# Notebook: a three-patch site on an ester cyclase

The target is an ester cyclase from Pseudonocardiaceae, perhaps only one domain of it. The binder is a 93-residue helical miniprotein.

Target sequence: MSEENIELVRFVTEEGLNKGNLGFINDVFADDYEVHTAGLQLPKGPTAFKMAVEFWKRAFPDFTCGIQEMFAAGDLVGLRFRTTGTHTGPLMWMPPTHGTFVVEGVDLHRVRDGKVTESWISDDFPRILFELGIVEEPKPPVGAGGPPQGVAIPEAKAS

Starting binder sequence: SAKEEIIEQFEKLGKIFAEKKGNKPLNRDEAIEGLNQLGTIYMYVYFGDVDDEEISEKIKEILKERIGDKDSDEISFDEFLDILREVLEVLEN

Predicted structure:
Amino acid sequence: MSEENIELVRFVTEEGLNKGNLGFINDVFADDYEVHTAGLQLPKGPTAFKMAVEFWKRAFPDFTCGIQEMFAAGDLVGLRFRTTGTHTGPLMWMPPTHGTFVVEGVDLHRVRDGKVTESWISDDFPRILFELGIVEEPKPPVGAGGPPQGVAIPEAKAS
Amino acid sequence: SAKEEIIEQFEKLGKIFAEKKGNKPLNRDEAIEGLNQLGTIYMYVYFGDVDDEEISEKIKEILKERIGDKDSDEISFDEFLDILREVLEVLEN
């Protein structure tokens, strides 16, 4: 059960996302599949996965989601990933920069009856834009060489 | 300021959007498309959250005030950038 669910998510990642093979999506994703992202909305069903693969592969034909770790808890599968790509195609209306990116994250998938029914995707589209130089990452205030401002770090007494 | 630098970067993105549509004034639908996409990227990049309906409604309000419901479908490049700046300022609040 847990091992089968892990292998299903591995298959989806390697065959679908990395290789671009989409012939299996109706066998692998539930008809009512839901995907949750921080930004871009996707339709329900297996078409959501197809649209996501096409979006990334259009801008980054060499897009690769490198599986770092996988684990299961009940019907949930966690995936820690390291994705890479080279910006050689259009990203929305933005022309290729020919830059590269590396982004790490964690996705969570629910698997029931041998199908992926729901996914929570920790995409980091802002990091990609910063690494490609499309927008500049906000800089910390001048002289901020220590911990980020606004984070309370408990003072420790020397013993 | 850091806010003005961010707005200037998005004006550059807006110029690229408008150039992709050609060197002619944008029609209303093209302007709405560009403002929604740029507003969505802005909110995602700097606030980590996107409410597509809220963004769309705020854009419609600004366009209604600036060019009305029935006026010319043509929006000059300079007007598009001016509207974009207002949209980004409103979305922050």

The site poses a mixed chemical problem. Target loop residues M92, W93 and M94 offer a greasy, aromatic surface. Target helix residues F125, P126, L129 and F130 offer another, with V135 and P138 close by. Between and around them sit acidic residues, D123, D124 and E136, and exposed loop backbone at A38 and G39. A binder has to cover the grease without leaving the polar groups unanswered. In the starting model, the binder's first two helices do most of this work.

Structures and binding effects here are all computed, not measured; they are plausible, but remain predictions.

## 1. L38I and D52H

The first design changed two binder residues. L38, on helix 2, lay against target W93. D52, on helix 3, made only marginal contact with target Q41.

After L38I and D52H, the binder was predicted to hold on to the target more tightly than the starting design did. I38 stayed against W93, while H52 gained a hydrogen bond and fuller contact with Q41. That new polar contact may have helped, but the edits were not separated. Both were carried forward.

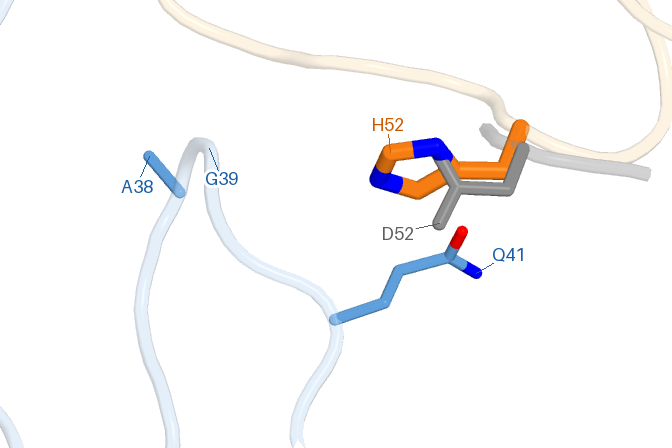
Close-up of D52H near target A38, G39 and Q41, with the old side chain gray, the new one orange and the target's residues blue. Here and below, any dashes link polar atoms that lie close in one sampled model; the text goes by what most predictions agree on, which may be fewer bonds.

## 2. F10M, K20S and Q37E

F10 and K20 sat on helix 1, touching target V135 and W93 respectively. Q37, on helix 2, lay against M92 and W93.

The predicted affinity class for F10M, K20S and Q37E was improved over the working design. M10 kept V135, S20 had little hold on W93, and E37 touched M92 and hydrogen-bonded to W93. Binder L13 exchanged a backbone hydrogen bond to W93 for side-chain contact, and I41 let go of W93. The new bond at E37 is a plausible contributor, though the three edits came together. All three joined the working design.

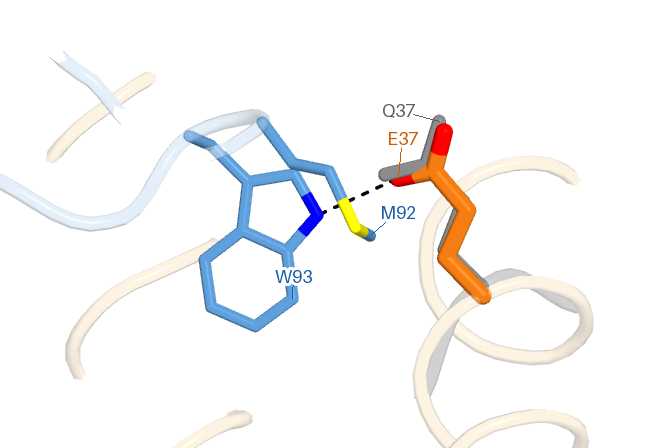
Close-up of Q37E with target M92 and W93.

## 3. L13M, F17I and V45F

L13 and F17, both on helix 1, covered target W93. V45, on helix 2, touched P126, F130 and P138.

With L13M, F17I and V45F in the binder, it was likely a far poorer binder than the working design, by prediction. The model gave no trustworthy placement, so there were no new contacts to read. Phenylalanine's extra bulk at 45 may have been hard to fit, but this design cannot show that. The edits were dropped.

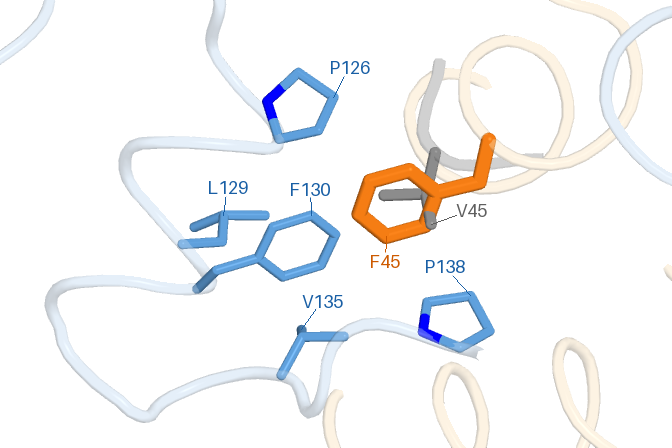
Close-up of V45F near target P126, L129, F130, V135 and P138.

## 4. I16G, I41M and V50I

I16 rested on target W93, I41 on L129, and V50, in a binder loop, on A38.

Carrying I16G, I41M and V50I, the binder was predicted to form a much weaker interaction with the target than the working design did. G16 almost lost W93, M41 kept L129, and I50 had only slight contact with A38 and G39. Nearby, P138 passed from binder V45 to Y46. Glycine has no side chain with which to cover the tryptophan, a likely part of the loss. The working design stood unchanged.

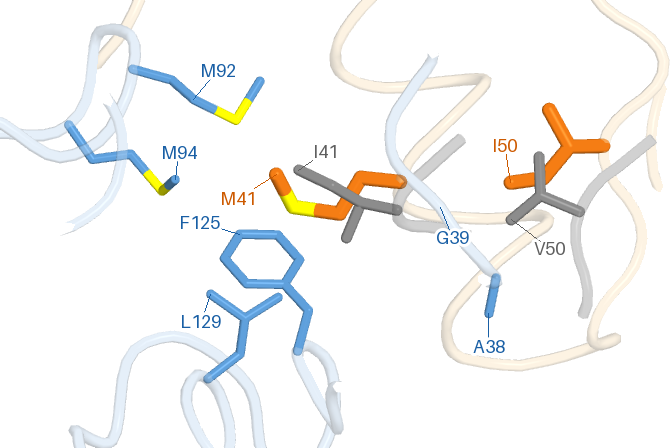
Close-up of I41M and V50I near target A38, G39, M92, M94, F125 and L129.

## 5. Q9N, F17G and Y44L

Q9 touched target V135 and E136 and hydrogen-bonded to the backbone of E136. F17 lay on W93. Y44 reached A38, G39, D123, F125 and P126, with hydrogen bonds to both the side chain and backbone of D123.

After Q9N, F17G and Y44L, the predicted affinity for the target was lower than the working design's. N9 had no lasting contact, G17 had little of W93, and L44 kept only A38. L13 moved from W93 to I134 and V135, I16 from W93 to P95, and E37 lost its hydrogen bond to W93. Leucine cannot replace tyrosine's hydrogen bonds, which probably contributed. None of the edits was kept.

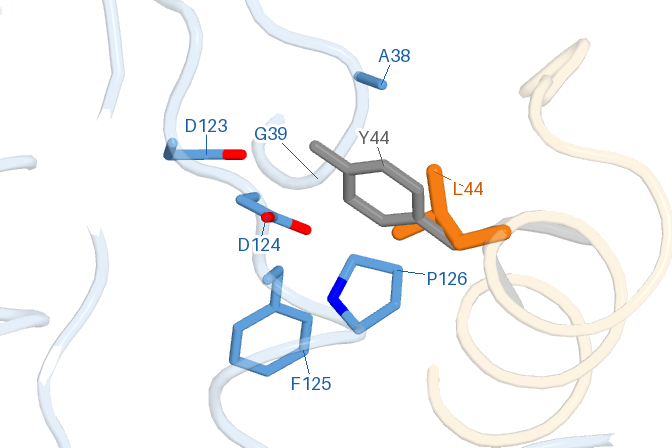
Close-up of Y44L near target A38, G39, D123, D124, F125 and P126.

## 6. Q9K and E37L

Q9 again held the backbone of target E136 and touched V135. E37 touched M92 and hydrogen-bonded to W93.

Mutation: Q9K with E37L; predicted binding call: strongly weakened relative to the working design. K9 formed a salt bridge with E136 and a hydrogen bond to the backbone of G133, still touching V135. L37 lay on M92 and W93 without the hydrogen bond. Binder E5 and I6 now met E136, while V45 lost P138. K9's contacts look favorable, so the size of the drop is not fully explained; E5 beside E136, two like charges, may be one cost. Both edits were set aside.

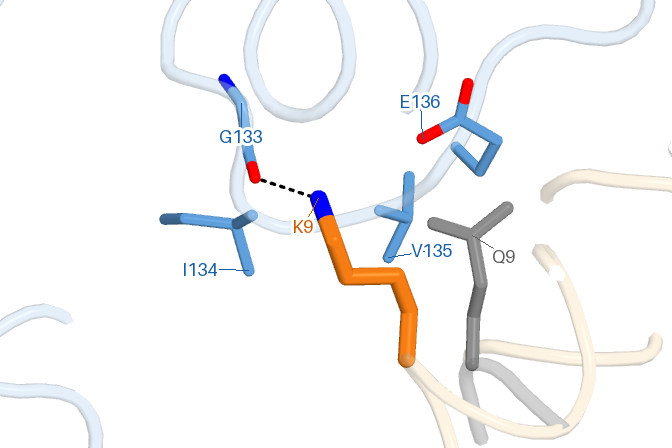
Close-up of Q9K near target G133, I134, V135 and E136.

## 7. I16T and V50I

I16 lay on target W93, and V50 on A38.

After I16T and V50I, the binder was predicted to hold on to the target more loosely than the working design did. T16 hydrogen-bonded to W93, and I50 only grazed A38 and G39. E37 gave up its hydrogen bond to W93 but stayed in contact, joined there by I41. M10 lost V135, and P138 again passed from V45 to Y46. Threonine is smaller and more polar than isoleucine, so it probably gave W93 poorer greasy cover. The working design did not change.

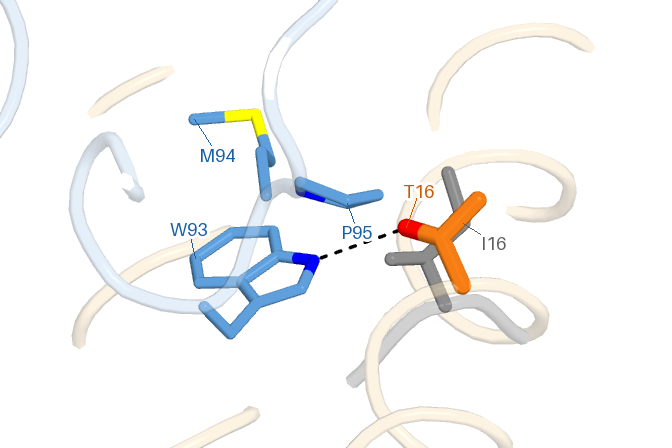
Close-up of I16T near target W93, M94 and P95.

## 8. A2G, T40V and E92D

A2 and E92, near the binder's two ends, had no lasting contact with the target. T40, on helix 2, only brushed G39.

The predicted affinity class for A2G, T40V and E92D was improved over the working design. The contacts at all three positions stayed as they were: none at G2 or D92, a slight one at V40. They therefore do not explain the gain. All three edits were carried forward.

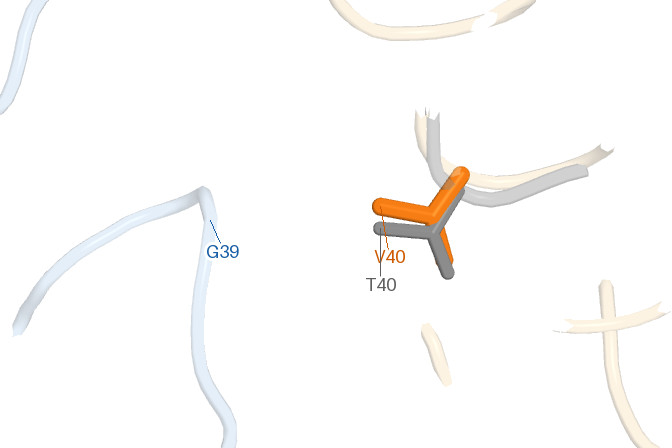
Close-up of T40V with target G39.

## 9. S1M and Y44D

S1 had no lasting contact. Y44 touched target A38, G39, D123, F125 and P126 and hydrogen-bonded to D123.

With S1M and Y44D in the binder, it was likely a poorer binder than the working design, by prediction. M1 gained contact with E136, but D44 kept only P126, and E37 lost M92. Aspartate lacks tyrosine's ring and brings negative charge towards acidic D123, a probable disadvantage. Neither edit was kept.

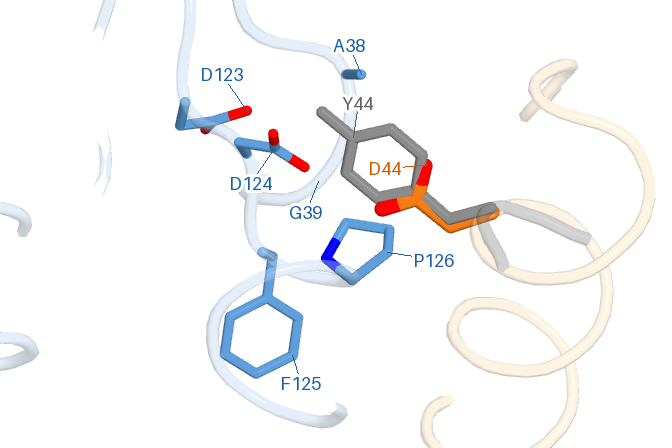
Close-up of Y44D near target A38, G39, D123, D124, F125 and P126.

## 10. I16M and E61K

I16 touched target W93 and M94. E61, on helix 3, touched nothing on the target.

Carrying I16M and E61K, the binder was predicted to form an interaction that roughly matched the working design's. M16 kept W93 and M94 and added P95; K61 remained without contact. Methionine is also greasy and of similar size, which may be why little changed. The edits were not carried forward.

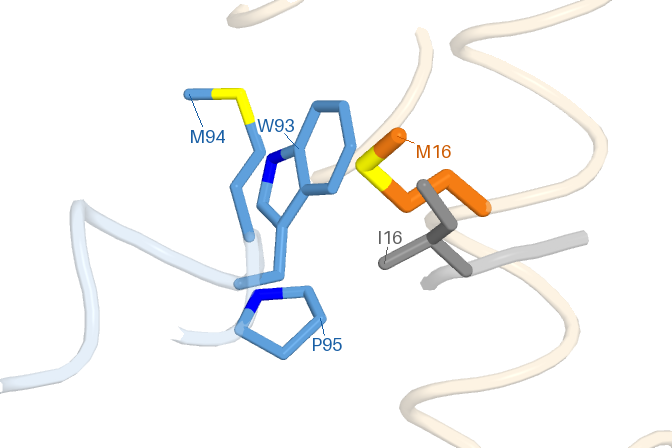
Close-up of I16M near target W93, M94 and P95.

## 11. L13A, I41L and V45T

L13 lay on target W93, I41 on L129, and V45 on P126 and F130.

After L13A, I41L and V45T, the predicted affinity for the target was far lower than the working design's. A13 had only a backbone hydrogen bond to W93, L41 touched W93 and L129, and T45 kept F130 but lost P126. E37 traded its hydrogen bond to W93 for simple contact. Y46 gained a hydrogen bond to the backbone of E136, while Y44 lost its contact with D123 apart from their hydrogen bond. The smaller alanine and more polar threonine probably left less greasy cover. All three edits were dropped.

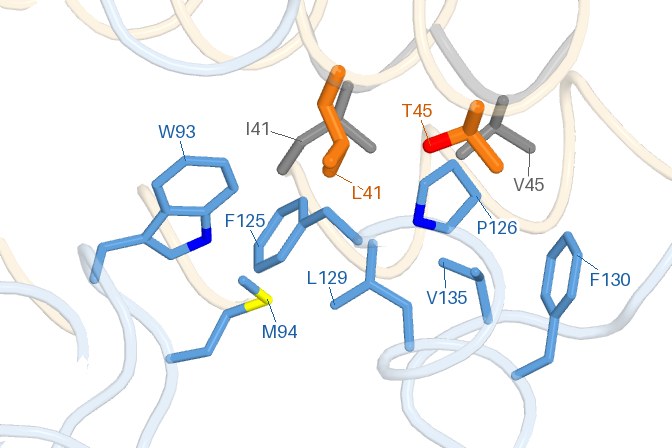
Close-up of I41L and V45T near target W93, M94, F125, P126, L129, F130 and V135.

## 12. I16V, F17N and Y46F

I16 touched target W93 and M94, F17 touched W93, and Y46 touched P138.

Mutation: I16V, F17N and Y46F; predicted binding call: weakened relative to the working design. V16 and N17 both kept W93, but V16 lost M94 and F46 had no lasting contact. E37 gained contact with W93 and V50 with A38, while I41 lost L129. Polar asparagine is probably a poorer partner for tryptophan than phenylalanine's ring. The working design stayed in place.

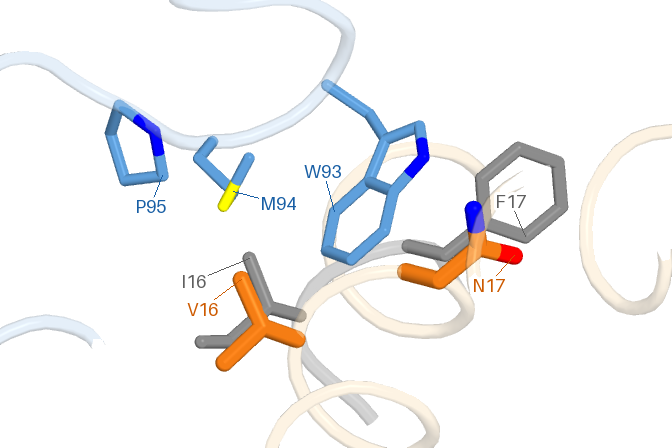
Close-up of I16V and F17N near target W93, M94 and P95.

## 13. Q9L, D29R, Y44F and H52D

Q9 touched target E136 and hydrogen-bonded to its backbone. D29 had no lasting contact. Y44 held its usual patch and its hydrogen bond to D123. H52 touched Q41 and hydrogen-bonded to the backbone of A38.

After Q9L, D29R, Y44F and H52D, the binder was predicted to hold on to the target far more loosely than the working design did. No reliable pose emerged, so the new contacts are unknown. Phenylalanine lacks the hydroxyl that tyrosine uses to hydrogen-bond with D123, one possible cost among four edits. None was kept.

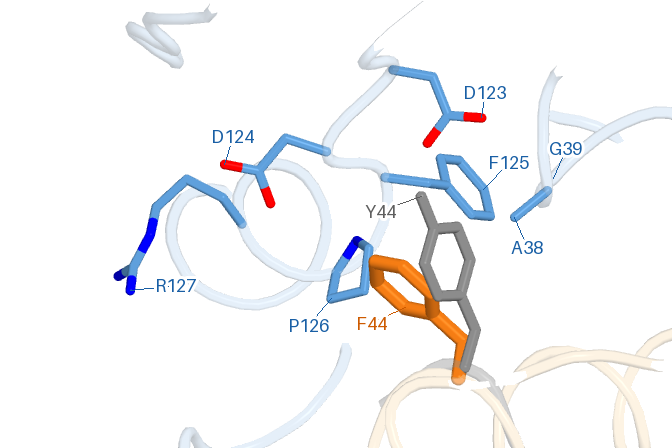
Close-up of Y44F, laid onto the earlier design's pose, near target A38, G39, D123, D124, F125, P126 and R127.

## 14. Q9D, F17L and V45L

Q9 held target E136 as before, F17 lay on W93, and V45 on P126 and F130.

The predicted affinity class for Q9D, F17L and V45L was severely compromised relative to the working design. D9 touched V135 but lost E136. L17 and L45 kept their predecessors' contacts, L13 added V135, and I41 added F125. H52 lost its hydrogen bond to the backbone of A38. Aspartate's negative charge is a poor match for nearby E136, which may have contributed. The edits were set aside.

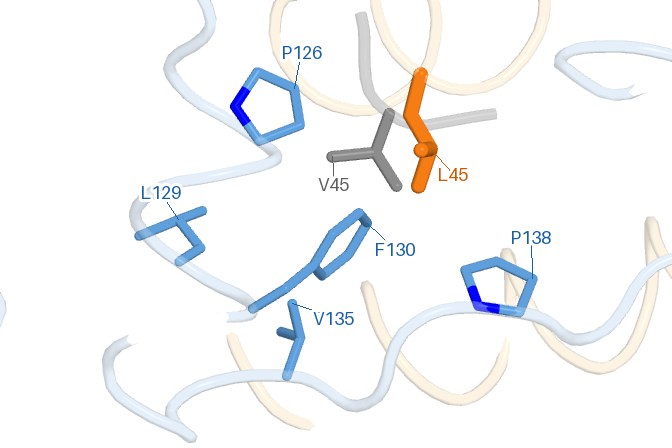
Close-up of V45L near target P126, L129, F130, V135 and P138.

## 15. E5R, I16M, I59V and E61K

E5, I59 and E61 had no lasting contact with the target. I16 touched W93 and M94.

With E5R, I16M, I59V and E61K in the binder, it was likely a better binder than the working design, by prediction. R5 formed a salt bridge with E136, M16 kept W93, and L13 added V135. V59 and K61 still touched nothing. I16M with E61K had earlier made little difference, so the gain more likely came with E5R, I59V or both; the opposite charges of R5 and E136 offer a reason. All four edits were carried forward.

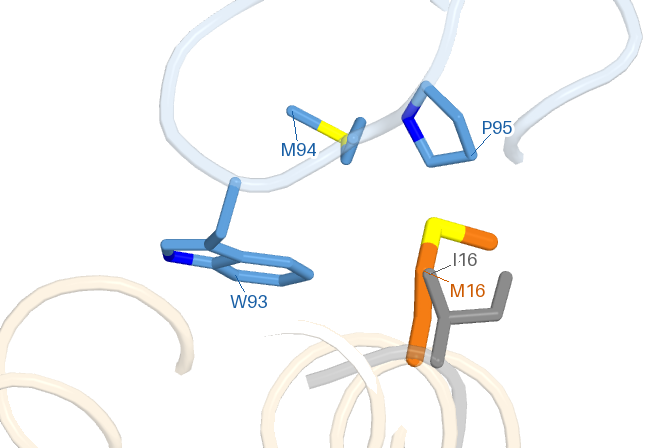
Close-up of I16M near target W93, M94 and P95.

## 16. M10T, S20A, V45A and Y46H

M10 only brushed target V135, S20 lay on W93, V45 on P126 and F130, and Y46 on P138.

Carrying M10T, S20A, V45A and Y46H, the binder was predicted to form a far weaker interaction with the target than the working design did. T10 had no lasting contact, and A20 only grazed W93 and P95. A45 touched F130 and V135 but lost P126; H46 touched V135 and P138. L13 lost both W93 and V135, and E37 lost its hydrogen bond to W93. Q9 gained V135, K12 hydrogen-bonded to the backbone of G133, and E8 came near like-charged E136. Small alanine probably covered the greasy patch less well than valine. None of the edits was kept.

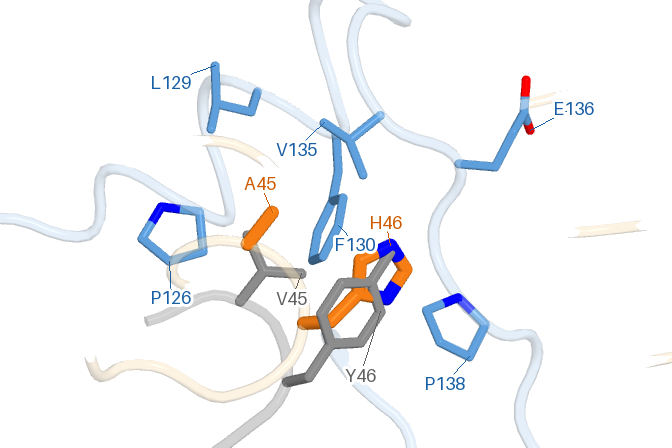
Close-up of V45A and Y46H near target P126, L129, F130, V135, E136 and P138.

## The final design

The design carrying E5R, I16M, I59V and E61K on top of the earlier accepted edits was the overall best, and was predicted to bind far better than the start.

Final binder sequence: SGKERIIEQMEKLGKMFAESKGNKPLNRDEAIEGLNEIGVIYMYVYFGDVDHEEISEKVKKILKERIGDKDSDEISFDEFLDILREVLEVLDN

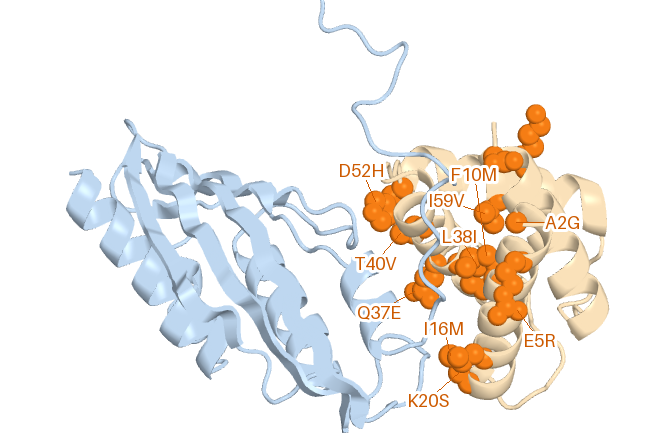
The whole final complex, with the target pale blue, the binder pale orange and the side chains that differ from the start shown as orange spheres.

## What this target wants from a binder

The predictions favor greasy cover over target W93. Binder L13 and F17 supply it, and every set replacing either one lost ground. Position 16 accepted isoleucine or methionine; glycine, threonine and valine appeared only in weaker designs. E37 adds a hydrogen bond to W93, and its one replacement, leucine, came in a losing pair.

Over the target's F125 to F130 helix, the predictions favor V45: phenylalanine, leucine, threonine and alanine all appeared in much weaker sets, so both more bulk and less look risky. I41 is best left alone on similar evidence. Y44 combines a ring with a hydrogen bond to D123; leucine, aspartate and phenylalanine each came with a loss.

At the acidic edge, Q9 suits the backbone of E136, and none of its four replacements appeared in a better design. Positive charge seems useful at position 5, facing E136, but K9 shows that a salt bridge alone does not guarantee a gain. H52 is favored near A38 and Q41.

The main things to avoid are lost cover on W93, a changed V45, and negative charge close to D123 or E136. Because most edits were tried in groups, these are preferences at each position, not proven single effects.